This site poses a problem of mixed chemistry: aromatic and aliphatic side chains lie among acidic groups and exposed loop backbone, so a binder must cover greasy surface without stranding polar atoms. The target is a NodB homology domain-containing protein from Paenibacillus, and the binder is a nanobody. Every structure and binding effect described here is predicted by computation, not measured.

Target sequence: MTNAFYRDQVAVLMYHHVHATDEGGITITPQLFKEQISHLQKLGYHFISLHQFKHYLNGSHIPHNAVLLTFDDGYESVYENVYPFLKQQHIPMVNFIMTETLPQVPHLPPTMTTQQLSIMSKETDLVENQSHTDALHHKTNNDDPDGDAYFTSKLPTSNGTIETDEQYHTRIVDDAKRSREQLHPVNKHAVDVVAYPFGIYTDTAIQYYQEGGFKYGFTIVETMATRQADLMKIPRINAGSPWITPGDLHDIIQSKIVS

Starting nanobody: QVQLQESGGGTVQPGGSLKLSCSAAPELTPFLNSMGWFRQAPGQEREFVAGITFLYGDTYYADSVKGRFTISRDNAMNAVYLQMNSVKAEDTAVYYCAAQKDPASIRDEDKYDYWGQGTQVTVSS

This is the structural model for those sequences.
């Protein structure tokens, strides 16, 4: 009998970069990542797909100890160091792609290409390639932490004024449509799930992204996902930092269980 | 048990430098989202000085210290530092380390879950 730590909720785990070089709080080594996953398997956690998660949110049953793995920003390291391992283990995964990067703009860390996304989508049913917006993963003032997030703010225009309500609305809806258009060829299912840049959102920005065809939105609010959640504000638990041991990850998930 | 421990306080001349350290207990570190420094001068309200988020590594500063103070975190992620350069008499205060368990406004002292005991910094000629 596996340990039933929780039922009727999902630990949605958030990762970013999976790489050997220490690059701060968004980076976990491939070895540590594999140790985390193996430890959770040993304890009796059940890894589910995005499809199963959507069905749960719409009233279907979910296994005890359910976990959904998500990866932000579309880093190539996930293609290189995560996909082969999860495929071999038959574990589902969700990629949140910044689609502005798909024309192969050089970046550090490098991001996945359209070809790499296509390979994963064709080789297995385990991978979902969903949106991290098209061009909204930015802030004003050269991405200053105190700058205004592109997703939630009216931006300066070329003539020195600030966007009107109509200009802002158009920019967000068009961003959503472009993101879906670019991902449609490389994902077997509908592209209707977004993770918000920096975890920053407003009800207005969410409404505009819904007008662009999105039905599920993922945040960085650290708690368990339940079927009572707002579908556009699904919480996630950070697992992808170098200080989180396999035992720590288990303890963190346990601390978030909703009674 | 001590969850946050400050060190490095003392007396420094105007224009000088001082480095404050704050260590979090290792068992606390996996649960922290951010850490910050606050200060309180005699007869004044406690004010935000600097903060750092752990996931994204973003740093935040009060206007009064921008360009002079630098907050940083070591790679083990169990210590946070405040490098104080070009110090002024008005920097004299008790400096407190604080930590947030959950994502919250980094400048709002009411959103911090853990506090150190404070360390005195005195700027005098």
């Amino acid at each position: 009998m596996t340990n039933a730590f929780y039922r009727d909720q999902v630990a949605v785990l958030m990762y970013h970069h999976v790489h050997a070089t220490d690059e701060g709080g968004i980076t976990i080594t491939p070895q540590l990542f594999k140790e985390q996953i193996s430890h959770l398997q040993k304890l009796g956690y059940h890894f589910i797909s995005l499809h199963q998660f959507k069905h749960y949110l719409n009233g279907s049953h979910i296994p005890h100890n359910a976990v959904l793995l998500t990866f932000d920003d579309g880093y190539e390291s996930v293609y290189e160091n995560v996909y082969p391992f999860l495929k071999q283990q038959h574990i589902p995964m969700v990629n949140f792609i910044m689609t502005e990067t798909l024309p192969q703009v050089p970046h550090l860390p490098p991001t996945m290409t359209t070809q790499q996304l296509s390979i994963m989508s064709k080789e297995t049913d385990l991978v979902e390639n969903q949106s991290h917006t098209d061009a909204l993963h930015h802030k004003t003032n050269n991405d200053d932490p105190d700058g205004d997030a592109y997703f939630t703010s009216k931006l300066p225009t070329s003539n020195g004024t600030i966007e009107t309500d109509e200009q802002y609305h158009t920019r967000i809806v068009d961003d959503a449509k472009r993101s879906r258009e670019q991902l449609h060829p490389v994902n077997k299912h509908a592209v209707d799930v977004v993770a918000y840049p920096f975890g920053i959102y407003t009800d207005t920005a969410i409404q505009y992204y819904q007008e662009g065809g999105f039905k599920y939105g993922f945040t960085i609010v650290e708690t368990m996902a339940t079927r009572q959640a707002d579908l556009m504000k699904i919480p996630r638990i950070n697992a992808g930092s170098p200080w989180i041991t396999p035992g720590d990850l288990h303890d963190i998930i346990q601390s978030k269980i909703v009674s | 048990q001590v969850q946050l421990q400050e060190s490095g306080g003392g007396t420094v001349q105007p224009g000088g430098s001082l480095k404050l350290s704050c260590s979090a207990a290792p068992e606390l570190t996996p649960f922290l989202n951010s850490m910050g420094w606050f200060r309180q001068a005699p007869g004044q309200e406690r004010e935000f000085v600097a903060g750092i988020t752990f996931l994204y590594g973003d740093t935040y500063y009060a206007d009064s210290v921008k360009g002079r103070f630098t907050i940083s975190r070591d790679n083990a992620m169990n210590a946070v530092y405040l490098q104080m350069n070009s110090v002024k008499a008005e920097d004299t205060a008790v400096y407190y380390c604080a930590a947030q368990k959950d994502p919250a406004s980094i400048r709002d002292e009411d959103k911090y879950d853990y506090w150190g005991q404070g360390t005195q910094v005195t700027v005098s000629s």

Numbering runs sequentially along each chain, not by an antibody scheme. At the start, the binder's CDR1 sets Pro30 and Phe31 against target Asp248 and Ile252. In CDR2, Phe54 meets target Trp243, Leu55 and Tyr56 cover target His16, Ile26 and Phe198, and Asp58 and Tyr60 lie by target Pro145. In CDR3, Asp102 and Arg107 form salt bridges with target Lys256 and Asp146. All changes are to the binder, and each variant is built on and compared with the running best, initially this design.

Q: What does Pro30Leu/Phe54Leu do?

A: Predicted binding is greatly reduced, and the start remains the running best. Pro30 rested against target Asp248 and Phe54 against target Trp243, but the variant has no reliable placement. Losing proline's rigidity or the contact between aromatic rings could be responsible.

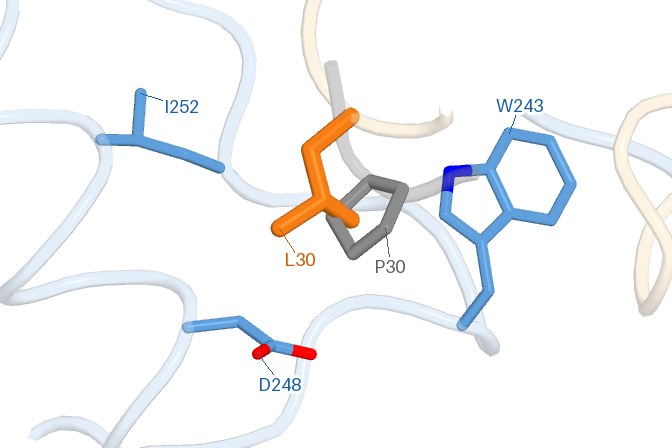
Pro30Leu near target Trp243, Asp248 and Ile252, with the old side chain gray, the new one orange and target residues blue. Throughout, dashed lines are the polar contacts of just the one model drawn; the text follows the consensus of the predictions, so the two can differ.

Q: How does Tyr60His/Pro103Leu fare?

A: It is predicted to be roughly neutral and is not kept. Like the tyrosine, His60 lies against target Pro145, and it hydrogen-bonds to target Asp146 where the tyrosine simply rested on it. In CDR3, Leu103 presses on target Ile220, which proline only grazed, and binder Asn33 gains a hydrogen bond to target Glu222. New contacts do not necessarily add up to a net gain.

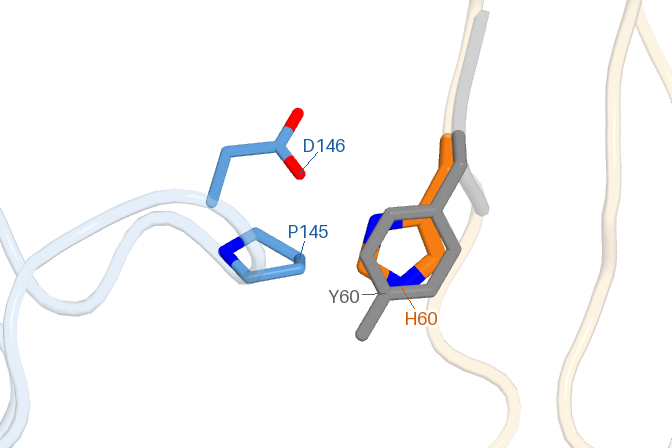
Tyr60His beside target Pro145 and Asp146.

Q: What follows from Tyr56Gly/Asp102Ile/Pro103Val?

A: The modelled interaction gets much weaker, and the variant is dropped. Its position on the target is uncertain. Glycine removes the ring that covered target Ile26 and Phe198, plausibly leaving a gap, while isoleucine cannot keep the salt bridge to target Lys256. Pro103 had only brushed target Ile220.

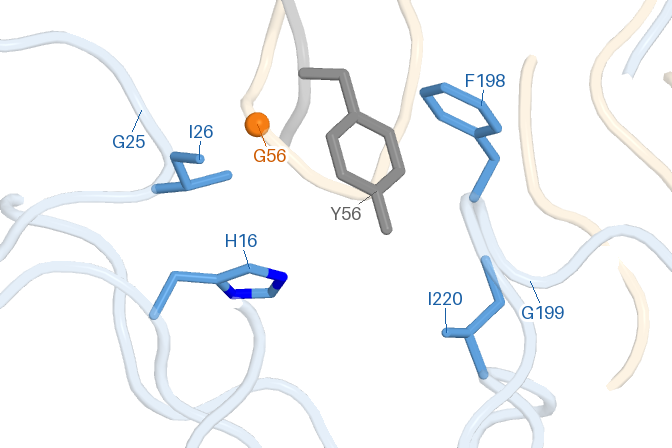
Tyr56Gly among target His16, Ile26, Phe198 and Ile220.

Q: What is the effect of Thr29Ile/Gly57Asp/Asp58Phe?

A: It is expected to enhance affinity and becomes the running best. In CDR1, Ile29 lies against target Trp243, which threonine hardly reached. Asp57 hydrogen-bonds to the backbone of target Gly25, where glycine had no stable contact. Phe58 keeps the aspartate's contact with target Pro145 and adds target Phe198, nonpolar neighbours that should suit a ring better than a charge.

The binder's framework Asn75 also meets target Glu23 and Pro242 and hydrogen-bonds to the backbone of target Gly24, while the Asp102 salt bridge disappears. No single change can claim the gain.

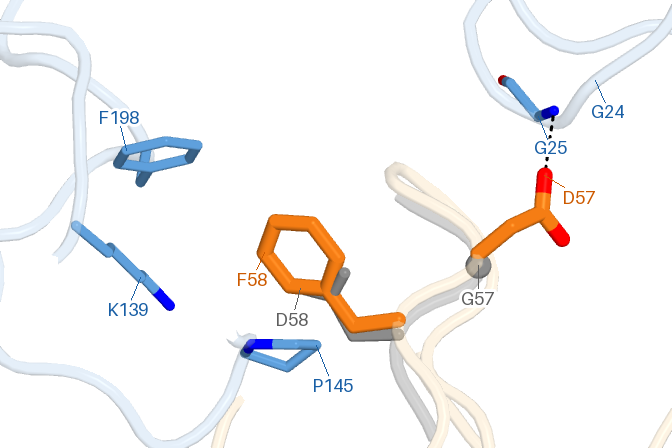
Asp58Phe and Gly57Asp near target Gly24, Gly25, Pro145 and Phe198.

Q: And Tyr56Pro/Phe58Tyr/Tyr60Met?

A: This set is predicted to be strongly deleterious and is discarded. No dependable complex emerges. All three original rings touched the target, together spanning its Ile26, Phe198, Pro145 and Asp146. Proline may distort CDR2 as well as removing an aromatic ring, though the other changes could contribute.

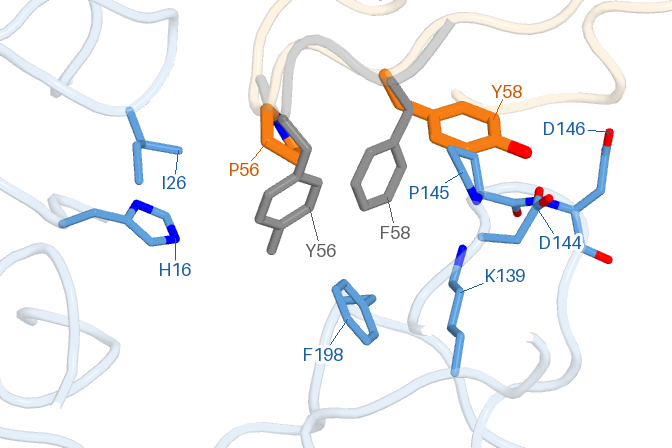
Phe58Tyr and Tyr56Pro, laid onto the earlier design's pose, near target Ile26, Pro145 and Phe198.

Q: What happens with Asn33Gln/Pro103Val/Ile106Val?

A: Predicted binding is improved, and all three changes are carried forward. In CDR1, Gln33 hydrogen-bonds to target Glu222, whereas Asn33 had no steady partner in the previous running best. The longer amide may reach the carboxylate more easily. CDR3 positions 103 and 106 make no lasting target contact before or after, so contacts cannot explain any part they play.

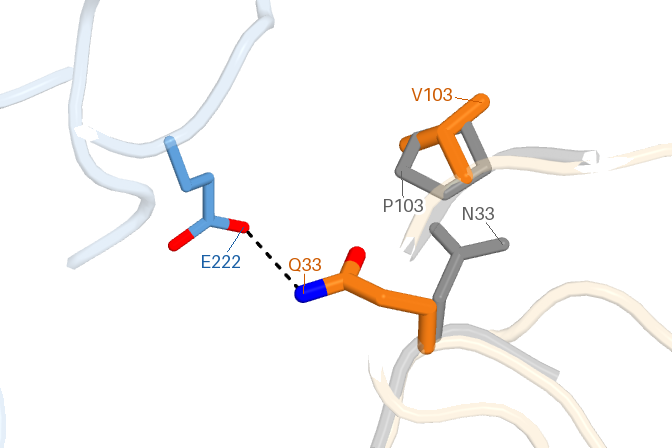
Asn33Gln and Pro103Val, shown with target Glu222.

Q: How does Ile29Asp/Phe54Tyr/Arg107Thr compare?

A: It is expected to reduce affinity sharply and is set aside. The binder cannot be placed with confidence. Ile29 and Phe54 both lay against target Trp243, and the changes bring a charge and a hydroxyl to that largely nonpolar ring. Threonine also gives up the salt bridge to target Asp146. Any of these might be costly.

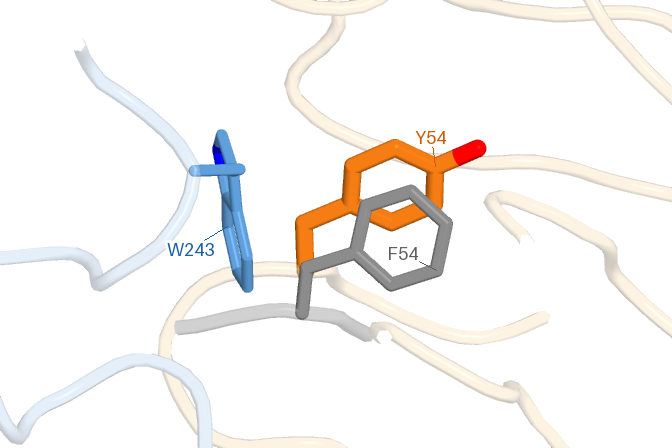
Phe54Tyr beside target Trp243.

Q: What comes of Phe54Leu/Asp57Ser?

A: The modelled interaction becomes far weaker, so the running best stands. Leu54 still touches target Trp243, but the shorter Ser57 loses the hydrogen bond to target Gly25. Binder Leu55 loses its backbone hydrogen bond with target Ile26, and binder Tyr60 and Asn75 leave target Asp146 and Glu23. Gains elsewhere, including a hydrogen bond from binder Tyr56 to target His16, do not compensate. CDR2 seems to sit differently.

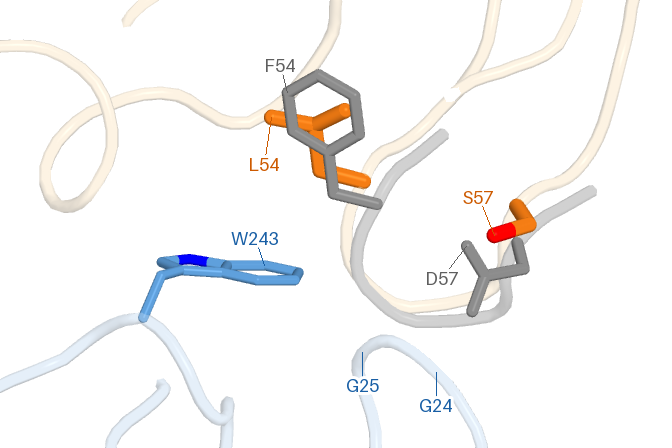
Phe54Leu and Asp57Ser near target Gly24, Gly25 and Trp243.

Q: Where does Pro30Leu/Leu55Tyr/Phe58Tyr lead?

A: Predicted binding is much reduced, and nothing is kept. The variant lacks a trustworthy binding position. Previously, Pro30 touched target Asp248 and Ile252, Leu55 nestled against target Ile26 with their backbones hydrogen-bonded, and Phe58 covered target Pro145 and Phe198. A bulky tyrosine at 55 might push those backbones apart, but each of the other changes has also appeared in a variant predicted to bind far more weakly.

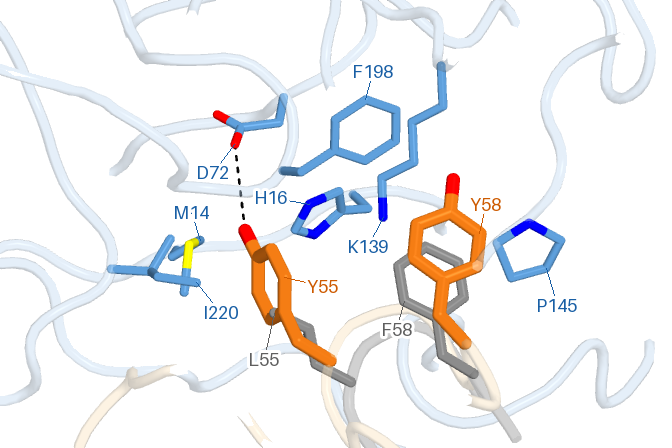
Leu55Tyr and Phe58Tyr near target Met14, His16, Pro145 and Phe198.

Q: What about Phe54Trp/Phe58Gly?

A: The pair is predicted to be highly deleterious and is not adopted. Trp54 retains contact with target Trp243, but Gly58 loses target Phe198 and scarcely reaches Pro145. The backbone hydrogen bond between binder Leu55 and target Ile26 disappears again, as do the contacts of binder Pro30 with target Ile252 and binder Asn75 with target Glu23. Added bulk at 54, a hollow at 58, or both may unseat the loop.

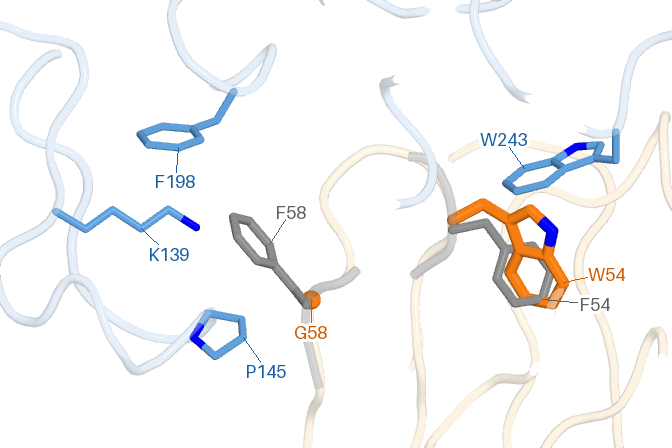
Phe54Trp and Phe58Gly near target Pro145, Phe198 and Trp243.

Q: What does restoring starting residues through Gln33Asn/Asp57Gly/Phe58Asp do?

A: It is expected to reduce affinity, and the running best is retained. Asn33 only skims target Glu222, Gly57 loses the bond to target Gly25, and Asp58 keeps target Pro145 but not Phe198. Binder Asn75 also lets go of target Glu23, Gly24 and Pro242. These losses largely mirror the earlier gains, supporting the three replaced residues as a group.

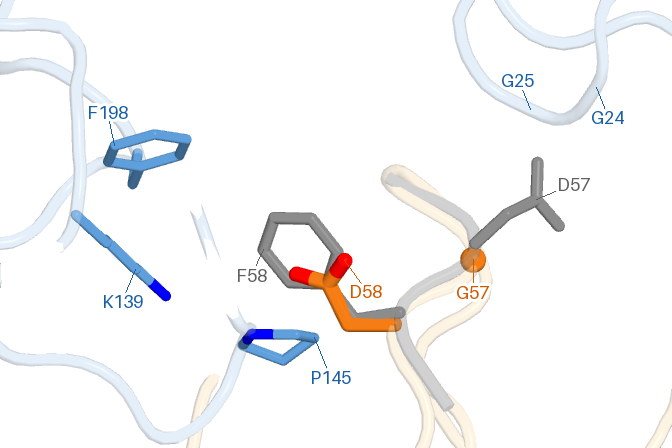
Phe58Asp and Asp57Gly near target Gly24, Gly25, Pro145 and Phe198.

Q: How does Phe31Leu/Phe58Ile turn out?

A: The modelled interaction gets weaker, and both phenylalanines stay. Leu31 makes only glancing contact with target Ile252, where the ring sat firmly. Ile58 holds target Pro145 but loses Phe198. Both replacements are hydrophobic, which suggests that reach and shape matter as well as greasiness.

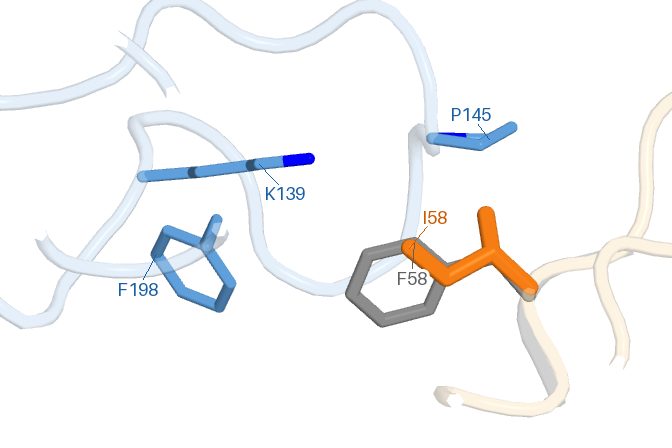
Phe58Ile near target Lys139, Pro145 and Phe198.

Q: What results from Thr53Phe/Asp110Glu?

A: It is predicted to be beneficial and becomes the running best. In CDR2, Thr53 had no stable target contact, whereas Phe53 reaches target Ile220, a natural nonpolar partner. Binder Phe31 also adds contact with target Asp251. CDR3 position 110 has no steady partner with either acid, so the new ring is the likelier cause, although it is not tested alone.

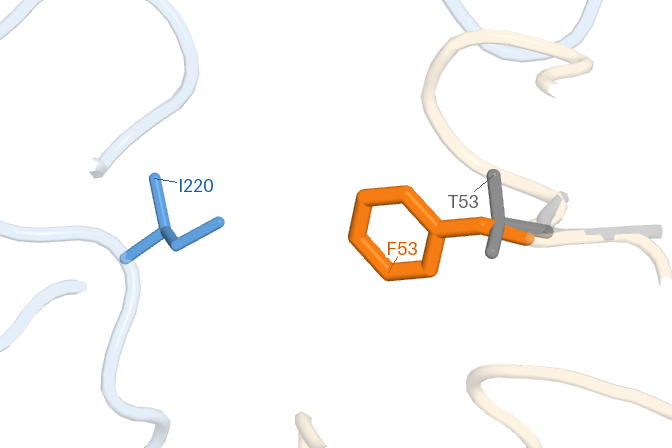
Thr53Phe beside target Ile220.

Q: How does the binder respond to Phe31Tyr/Tyr56Val/Asp57Tyr?

A: Predicted binding is severely reduced, and the variant is left behind. No convincing arrangement is found. Phe31 lay against target Asp251 and Ile252, Tyr56 spanned target Ile26 and Phe198, and Asp57 bonded to target Gly25. Valine may be too short for that span, and tyrosine is a bulky substitute for a carboxylate.

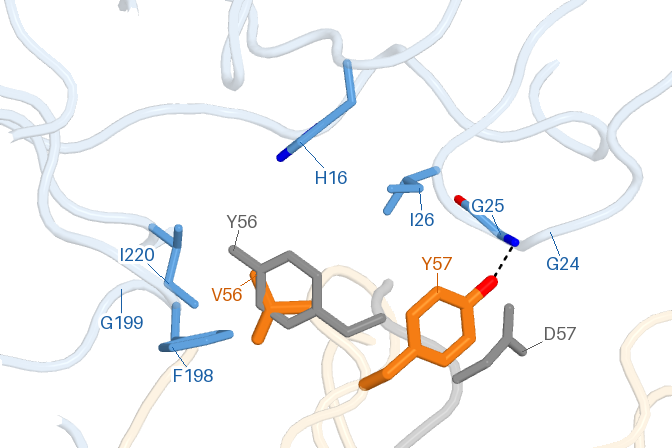
Tyr56Val and Asp57Tyr near target Gly25, Ile26 and Phe198.

Q: What does Asp57Gly/Asp102Glu bring?

A: It is expected to reduce affinity and is not carried forward. Gly57 loses the hydrogen bond to target Gly25, and binder Asn75 trades target Glu23, Gly24 and Pro242 for Trp243. Neither acid at 102 has a steady target contact here, so position 57 is the likelier cause. Asn75 left the same residues in the earlier Asp57Gly variant, suggesting that Asp57 helps hold the framework against this target loop.

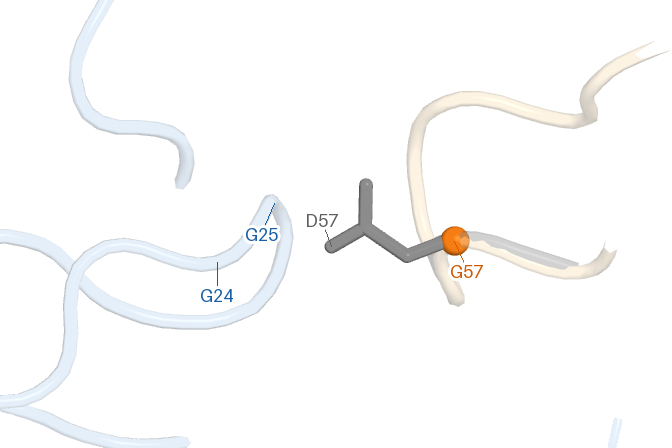
Asp57Gly near target Gly24 and Gly25.

The best design overall carries Thr29Ile/Asn33Gln/Thr53Phe/Gly57Asp/Asp58Phe/Pro103Val/Ile106Val/Asp110Glu. Its predicted binding is greatly improved over the start, and its interface is modelled with confidence.

Final nanobody: QVQLQESGGGTVQPGGSLKLSCSAAPELIPFLQSMGWFRQAPGQEREFVAGIFFLYDFTYYADSVKGRFTISRDNAMNAVYLQMNSVKAEDTAVYYCAAQKDVASVRDEEKYDYWGQGTQVTVSS

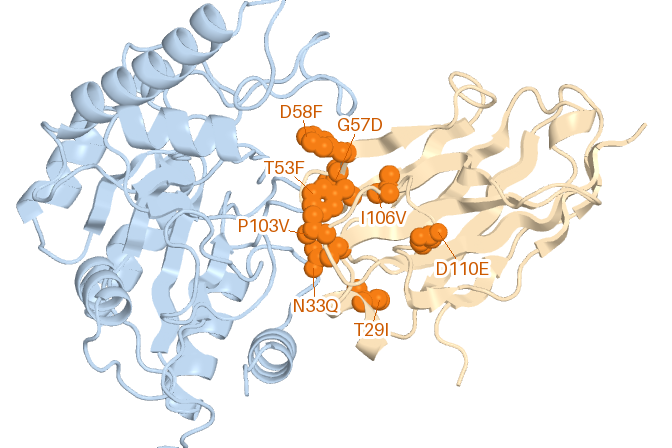
The final complex, with the target pale blue, the binder pale orange and side chains that differ from the start as orange spheres.

The predictions favor an interface centred on an aromatic-rich CDR2: Phe53 on target Ile220, Phe54 on target Trp243, Tyr56 across target Ile26 and Phe198, and Phe58 across target Pro145 and Phe198. Binder Leu55 fits against target His16 and Ile26, pairing its backbone with the latter. CDR1 adds nonpolar Ile29, Pro30 and Phe31, while framework Arg73 and Met77 help surround target Trp243.

They also favor polar groups that reach a definite partner: binder Asp57 and Asn75 to the target backbone at Gly25 and Gly24, Gln33 to target Glu222, and Arg107 to target Asp146. Position 60 appears to accept tyrosine or histidine, and the salt bridge to target Lys256 seems dispensable.

The predictions argue against shrinking the rings at binder positions 31, 56 and 58, or replacing Pro30, Phe54 or Asp57. Since every variant combines changes, these preferences are inferences, firmest where different combinations point the same way.